# Side-chain replacements in a nanobody designed against RelE

The target is the addiction module toxin RelE from Chloroflexota.

Target sequence: MKIELQYRGQKFNIYAIINDDGRCPSIDFLEQVKQNDPASHKSLVNLYTRHADHGPIKNIRKSRLLRGNLLEFKSRQGDRILYFYLPAGKTILTNGFHKGVPAETEYRKAERMREQFLREGENV

Starting nanobody, numbered sequentially along its chain: QVQLVESGGALVQPGGSLRLSCAASGFDVSLYSVRWYRQAPGKEREWVAGMTYIEGFTSYEDSVKGRFTISRDDARNTVYLQMNSLKPEDTAVYYCNVYLGKYYWGQGTQVTVSS

Modelled complex:
Amino acid sequence: MKIELQYRGQKFNIYAIINDDGRCPSIDFLEQVKQNDPASHKSLVNLYTRHADHGPIKNIRKSRLLRGNLLEFKSRQGDRILYFYLPAGKTILTNGFHKGVPAETEYRKAERMREQFLREGENV
Amino acid sequence: QVQLVESGGALVQPGGSLRLSCAASGFDVSLYSVRWYRQAPGKEREWVAGMTYIEGFTSYEDSVKGRFTISRDDARNTVYLQMNSLKPEDTAVYYCNVYLGKYYWGQGTQVTVSS
Repeated sequence: MKIELQYRGQKFNIYAIINDDGRCPSIDFLEQVKQNDPASHKSLVNLYTRHADHGPIKNIRKSRLLRGNLLEFKSRQGDRILYFYLPAGKTILTNGFHKGVPAETEYRKAERMREQFLREGENV
Repeated sequence: QVQLVESGGALVQPGGSLRLSCAASGFDVSLYSVRWYRQAPGKEREWVAGMTYIEGFTSYEDSVKGRFTISRDDARNTVYLQMNSLKPEDTAVYYCNVYLGKYYWGQGTQVTVSS
């Protein structure tokens, strides 16, 4: 499991998880949103680029801590990208989902990706 | 009909250079993230490099960083992988991919680095 740079900012660099099979769930989601709801795509990209350049988003309707070390960016349209932090100013995107999708399943998916990534980085 | 066709694979000596091409048809390559992978005999396919659709940022697997460069020619609808300082461990079939509602892969191009 690898991370791929998506955006270089003044405060954070944004990375996306690449699974071993070559899938990139967060960016694949963004590309789908771009096709189906361009305003929502713009909203999400603006959130993570603003986070990268200026620091964490203060408005809890746009970004918030969900539980433990899992956070979200949320577009005005209700589309979400899940993320976590690593040291040295890294923000790691895991997966995204639409409003109305069972959020708990997506939270667990993000937590499994984070656990696997951290375990592999510890030479497991 | 989305297609990716890799080319430019060859036999080269250690320290040599190659440029691989990923020619795309059926979509505009500048609007999607395109990634290079490689698969050595008996091993799993591994990610090598990527170029994002937002801003064209590039990323590399640690073992190729500084030696490989991904680039894009929008006029030719083609993504390149420039490979310098090639080592025997770079021997593999190289693939590009894109996601457009499903994953599309090219057929691959063989790179062999042997003294």

Every statement about binding derives from a predicted interface score, so structures and outcomes alike are computed, not measured.

## S33H + S59F + Y103D

The first variant changes one residue in each of the binder's three recognition loops, CDR1, CDR2 and CDR3. The starting design has no reliable pose, so S33, S59 and Y103 have no assignable partners.

Predicted affinity decreases, and the starting design remains the incumbent, the best design so far. The variant also lacks a reliable pose, leaving no contacts to explain the result.

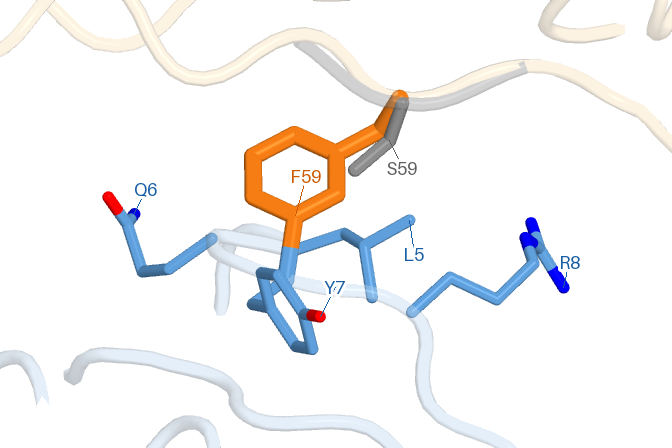
S59F near target L5, Q6, Y7 and R8, with the old binder laid onto the new pose, the old side chain gray, the new one orange and target residues blue. Throughout, dashed lines are the polar contacts of just the one model drawn; the text counts only contacts that most of the models share.

## S33N

Here the only change is to binder S33 in CDR1, which still has no known partner.

The modelled interface improves greatly, and this variant becomes the incumbent. A well-defined pose emerges, with N33 hydrogen-bonded to Q6 on a target strand. Asparagine reaches farther than serine and can both donate and accept hydrogen bonds through its amide, which probably helps it anchor the loop.

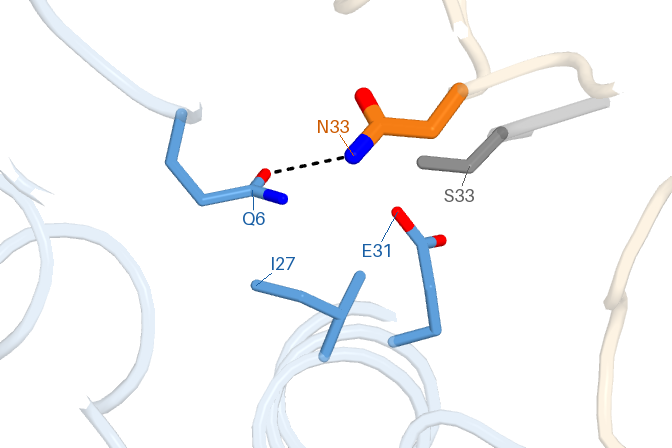
S33N beside target Q6, I27 and E31.

## N33D + F57G + Y103K

Binder N33 bonds to target Q6, while F57 in CDR2 rests on target L5, Y7 and R8. Binder Y103 in CDR3 lies against target R23 and D28, forming hydrogen bonds to D28 and the C24 backbone.

The variant underperforms badly in silico and is discarded. Its pose is uncertain. Losing an amide donor and two aromatic rings could explain this, although their contributions cannot be separated.

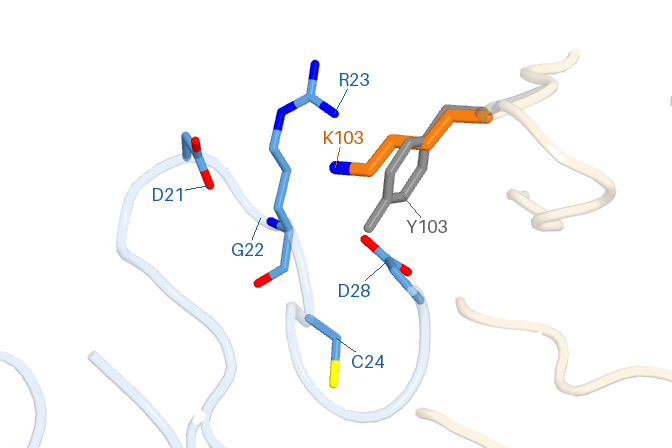
Y103K, overlaid on the incumbent's pose, near target R23, C24 and D28.

## S59R + Y99K + Y103L

In CDR2, S59 touches target L5 and bonds to its backbone. In CDR3, Y99 covers D28, E31 and Q32 of a target helix and bonds to Q32, while Y103 contacts target R23, C24 and D28.

These replacements are predicted to impair binding severely, so the incumbent stands. No dependable pose remains. Lysine might seem suited to the acidic helix, but it lacks tyrosine's flat face; arginine may also crowd the strand.

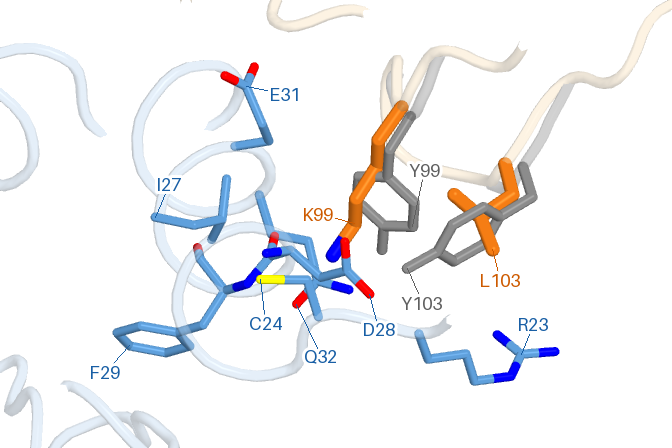
Y99K + Y103L, overlaid on the incumbent's pose, near target R23, D28, E31 and Q32.

## Y32F + S59P + Y103R

Binder Y32 in CDR1 leans on target E31. Binder S59 bonds to the target L5 backbone, and Y103 to target C24 and D28.

Predicted affinity decreases sharply, and the variant is dropped. It cannot be placed with confidence. Each replacement removes a hydroxyl, and proline additionally restricts the backbone, which may distort CDR2.

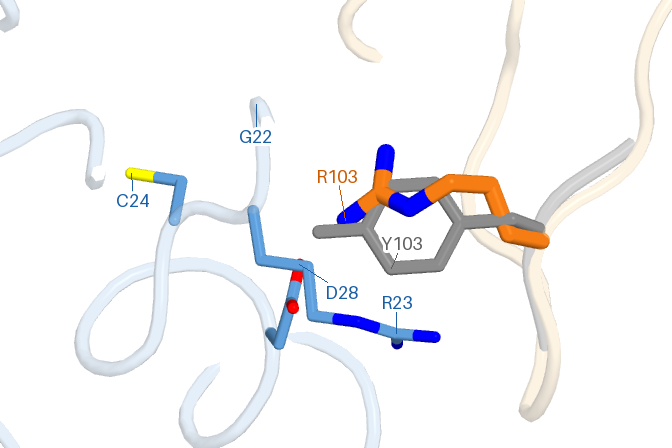
Y103R, overlaid on the incumbent's pose, near target G22, R23, C24 and D28.

## T52S + L100N + G101L

Binder T52 in CDR2 sits against target Q6. In CDR3, L100 bonds to target Q35 through its own backbone, and G101 only grazes that residue.

The variant outperforms the incumbent in silico, and all three replacements are carried forward. S52 keeps the contact with target Q6 and adds a hydrogen bond to its backbone. N100 bonds to target Q35, while L101 covers target Q32 and Q35. Elsewhere, binder N33 gains a bond to target E4 and contact with I27, and binder Y53 settles against target H41. A closer fit on both strand and helix is the likely benefit, but no single replacement can be credited.

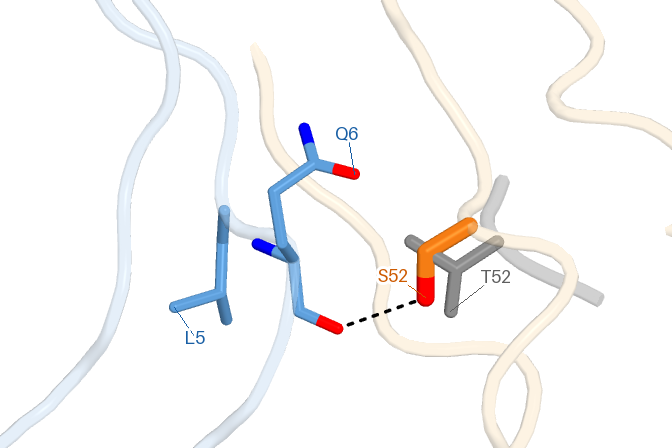
T52S beside target L5 and Q6.

## E55W + F57H + Y103H

Binder E55 in CDR2 scarcely reaches target Y7, whereas F57 now spans target L5 through R8. Binder Y103 holds its place against target R23, C24 and D28.

By the score, the variant is far inferior, and it is not kept. W55 gains contact with target Y7 and T49, and binder Y53 with target K34. However, H57 touches only target L5 and Y7, and H103 retains only the bond to target D28. Binder Y32 loses target E31, and N33 loses target E4 and I27. The added tryptophan surface apparently cannot offset these losses.

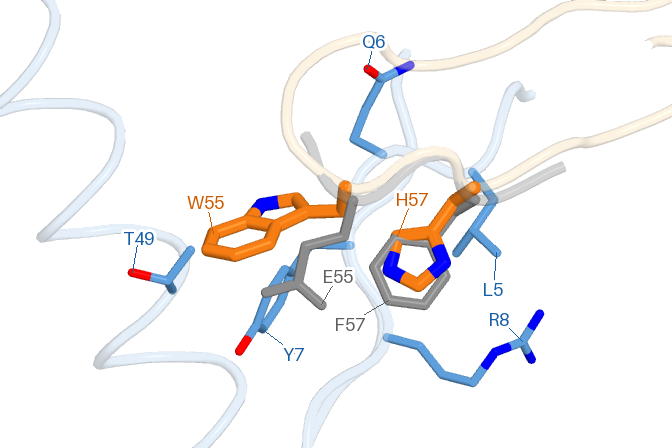
F57H + E55W near target L5, Q6, Y7, R8 and T49.

## F57L

Leucine replaces the binder ring that lies across target L5, Q6, Y7 and R8.

The modelled interface deteriorates, so F57 stays. L57 reaches only target L5 and Y7. Other CDR2 contacts slip too: S52 loses its bond to the target Q6 backbone, Y53 its packing against target H41, and I54 its contact with target Y7. Hydrophobicity alone seems insufficient; the broad ring probably helps seat the whole loop.

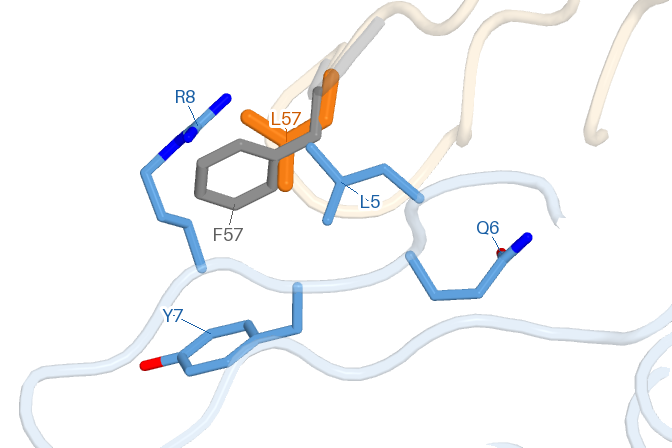
F57L beside target L5, Q6, Y7 and R8.

## F57D

The same phenylalanine, covering target L5 through R8, becomes aspartate.

This replacement is predicted to impair binding greatly and is rejected. The model no longer settles on a pose. Despite the nearby positive charge of target R8, a short carboxylate is presumably a poor cover for the nonpolar surfaces of target L5 and Y7.

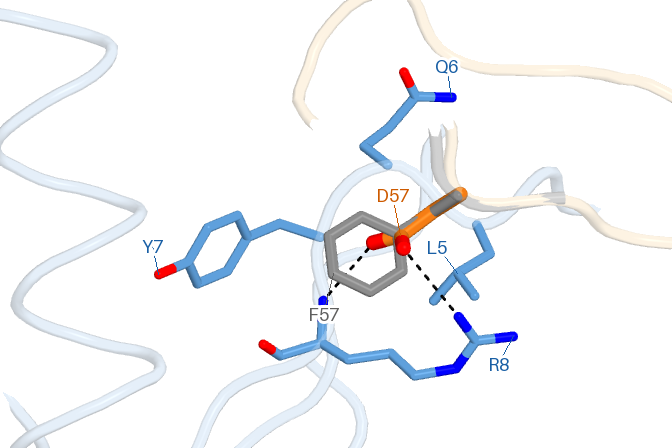
F57D near target L5, Q6, Y7 and R8.

## S52T + Y53D + F57E

All three positions lie in CDR2. S52 bonds to the target Q6 backbone, Y53 both touches and bonds to target H41, and F57 covers the target strand.

Predicted affinity decreases steeply, leaving the incumbent in place. No reliable pose is found. Exchanging two rings for carboxylates probably sacrifices packing and makes the loop costly to remove from water.

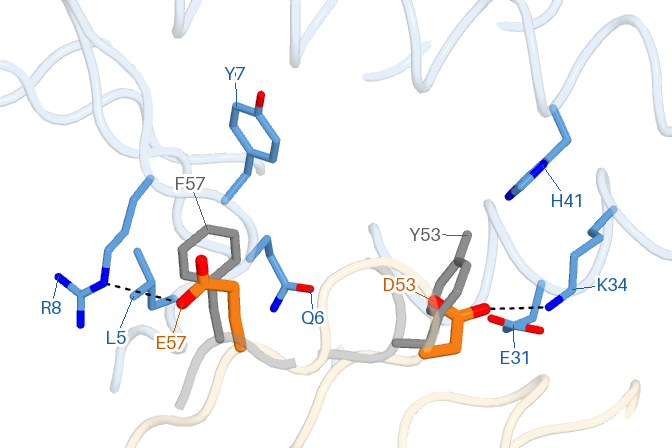
F57E + Y53D near target L5 through R8, K34 and H41.

## S52T + F57Q + L101Y

Binder S52 and F57 meet the target strand around Q6, while L101 rests on target Q32 and Q35.

The variant falls far short of the incumbent in silico and is set aside. T52 touches target Q6 without the backbone bond, and Q57 touches only Q6. Y101 contacts and bonds to target Q35 but gives up Q32. Binder Y32 also gains a bond to target Q35, while N33 loses target E4 and I54 loses target Y7. Reduced coverage of the strand plausibly outweighs the new bonds on the helix.

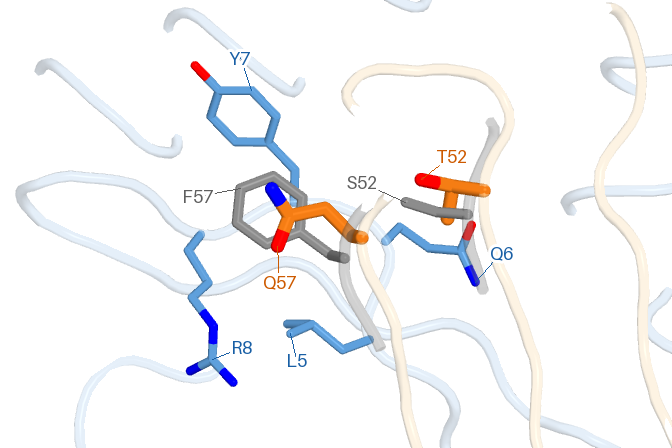
F57Q + S52T beside target L5, Q6, Y7 and R8.

## N33K + E55I + Y103M

Binder N33 bonds to target E4 and Q6 and touches I27. Binder E55 brushes target Y7, and Y103 bonds to target C24 and D28.

The modelled interface deteriorates markedly, and none of the replacements is retained. The pose becomes indeterminate. Lysine may be too long for the asparagine's site, and methionine cannot reproduce the tyrosine's hydrogen bonds.

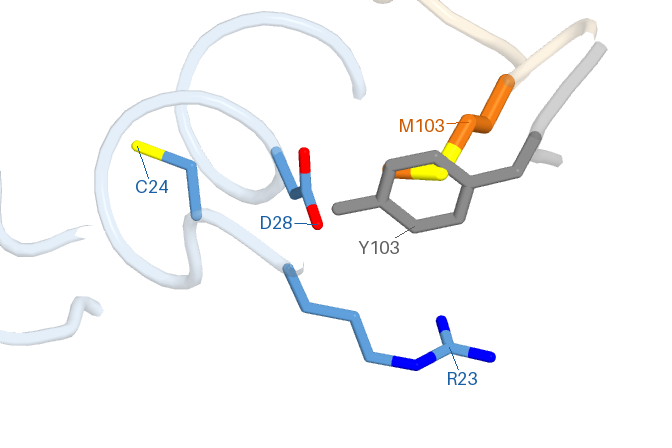
Y103M, overlaid on the incumbent's pose, near target R23, C24 and D28.

## D28T + L31D + E55G

In CDR1, the binder's own D28 has no persistent partner, and L31 bonds through its backbone to target K34. Binder E55 makes only glancing contact with target Y7.

The combination is predicted to improve binding and becomes the incumbent. D31 preserves the backbone bond, while T28 and G55 make no lasting contact, so the contacts do not explain the gain. Attraction between binder D31 and target K34 is one possibility, though no salt bridge appears.

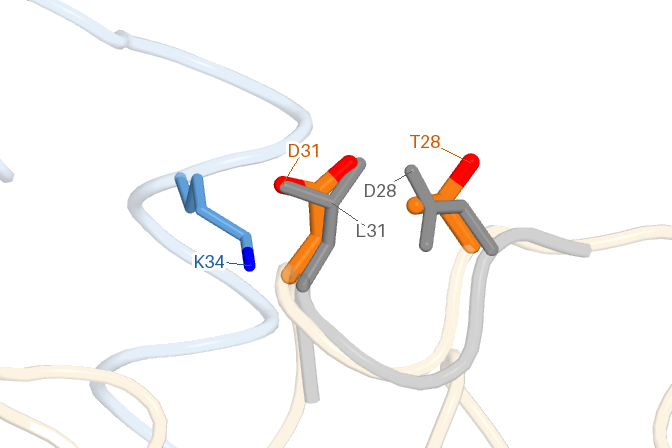
L31D + D28T near target K34.

## D31R

This replacement reverses the charge of binder D31, whose backbone bonds to target K34.

The variant is inferior by the score, and D31 is kept. R31 makes the same backbone bond, which suggests that the side chain matters through its charge: arginine could repel the nearby lysine where aspartate attracts it.

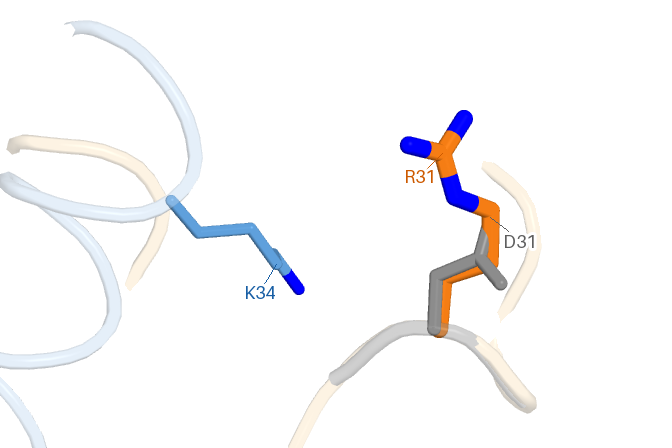
D31R beside target K34.

## Y32W + Y53T + Y103R

These binder tyrosines meet different parts of the target: Y32 touches E31, Y53 engages H41, and Y103 contacts R23, C24 and D28.

Predicted affinity decreases greatly, so all three tyrosines stay. W32 reaches target E31 and Q35, but T53 has no stable partner. R103 forms a salt bridge with target D28, yet presses against the like-charged R23 and loses the bond to C24. Binder F57, S59 and E61 also lose packing against target Q6, L5 and K2, respectively. Repulsion and lost packing probably cost more than the salt bridge returns.

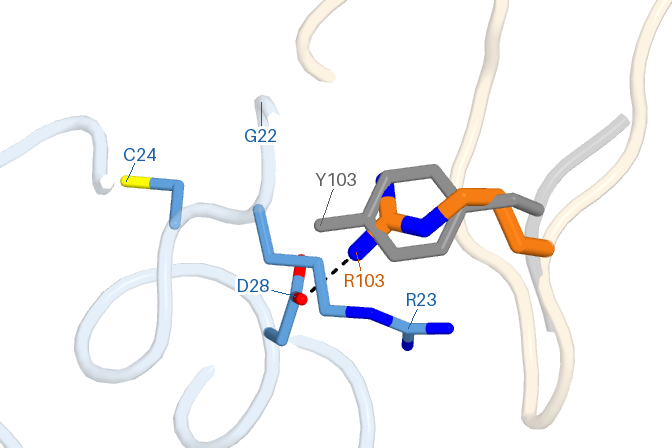
Y103R beside target G22, R23, C24 and D28.

## R35Y + Y53F + S59Y

Binder R35, at the end of CDR1, lies against target E4 and I18 and forms a salt bridge with E4. Binder Y53 bonds to target H41, while S59 touches target E4 and L5 and bonds to the L5 backbone.

The variant underperforms by a wide margin in silico and is discarded. Its placement is unreliable. Likely contributors include the lost charge pair, the missing hydroxyl at binder position 53 and crowding at position 59.

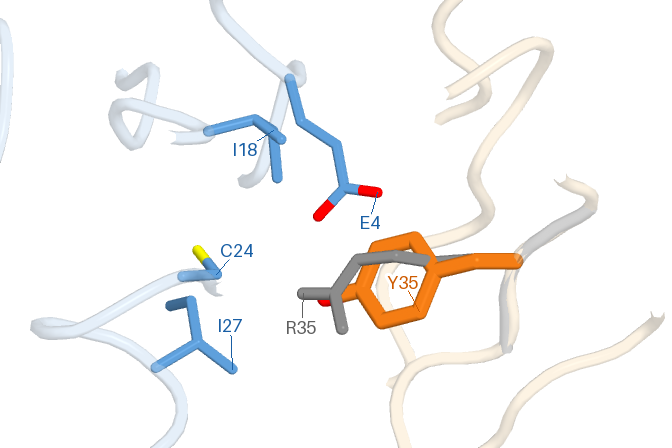
R35Y, overlaid on the incumbent's pose, near target E4, I18, C24 and I27.

## D31S + S59H + Y103V

Binder D31 bonds through its backbone to target K34, S59 fits against target E4 and L5, and Y103 contacts target R23, C24 and D28.

The modelled interface deteriorates severely, and the incumbent is unchanged. No convincing pose remains. Histidine may be too bulky beside the strand, while valine has neither the reach nor the hydroxyl of tyrosine.

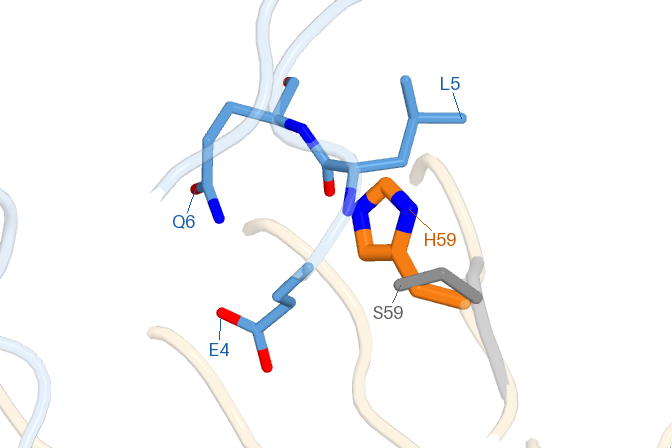
S59H, overlaid on the incumbent's pose, near target E4, L5 and Q6.

## The resulting design

The best design carries D28T + L31D + S33N + T52S + E55G + L100N + G101L. It greatly outperforms the starting nanobody in silico and has a confidently predicted interface.

Final sequence: QVQLVESGGALVQPGGSLRLSCAASGFTVSDYNVRWYRQAPGKEREWVAGMSYIGGFTSYEDSVKGRFTISRDDARNTVYLQMNSLKPEDTAVYYCNVYNLKYYWGQGTQVTVSS

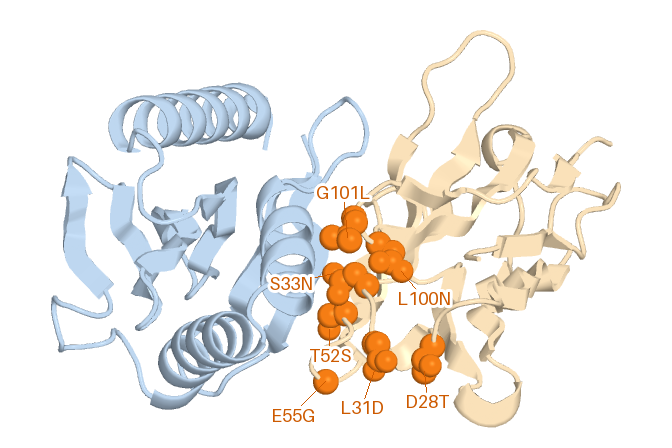
The final complex, with the target pale blue, the binder pale orange and side chains that differ from the start shown as orange spheres.

## What the predictions favor against RelE

Along the target strand from K2 to R8, the predictions favor compact polar side chains beside a broad nonpolar ring. Single replacements give the clearest evidence: asparagine at binder position 33 is preferred to serine, and phenylalanine at 57 to leucine or aspartate. Binder S52 and S59 bond to the strand's backbone, and I54 covers target Y7 and V45. Binder R35 pairs with target E4. The binder's framework contributes too, with E61 pairing with target K2, W47 meeting target K2, E4 and I18, and Y37 bonding to the target G22 backbone.

On the target's helices and adjoining loop, the favored design uses tyrosines that combine packing with hydrogen bonding: Y53 at target H41, Y99 at target Q32, and Y103 at target C24 and D28. Binder Y32 rests on target E31, while the amide of N100 and the nonpolar side chain of L101 suit the region around target Q35. These preferences are less certain because the positions change only in combinations. Near target K34, aspartate at binder position 31 is preferred to arginine.

The predictions argue against smaller or charged residues at binder position 57, and against positive charge near target K34. More tentatively, they disfavor bulk or proline at binder position 59 and the loss of Y103, even in exchange for a salt bridge.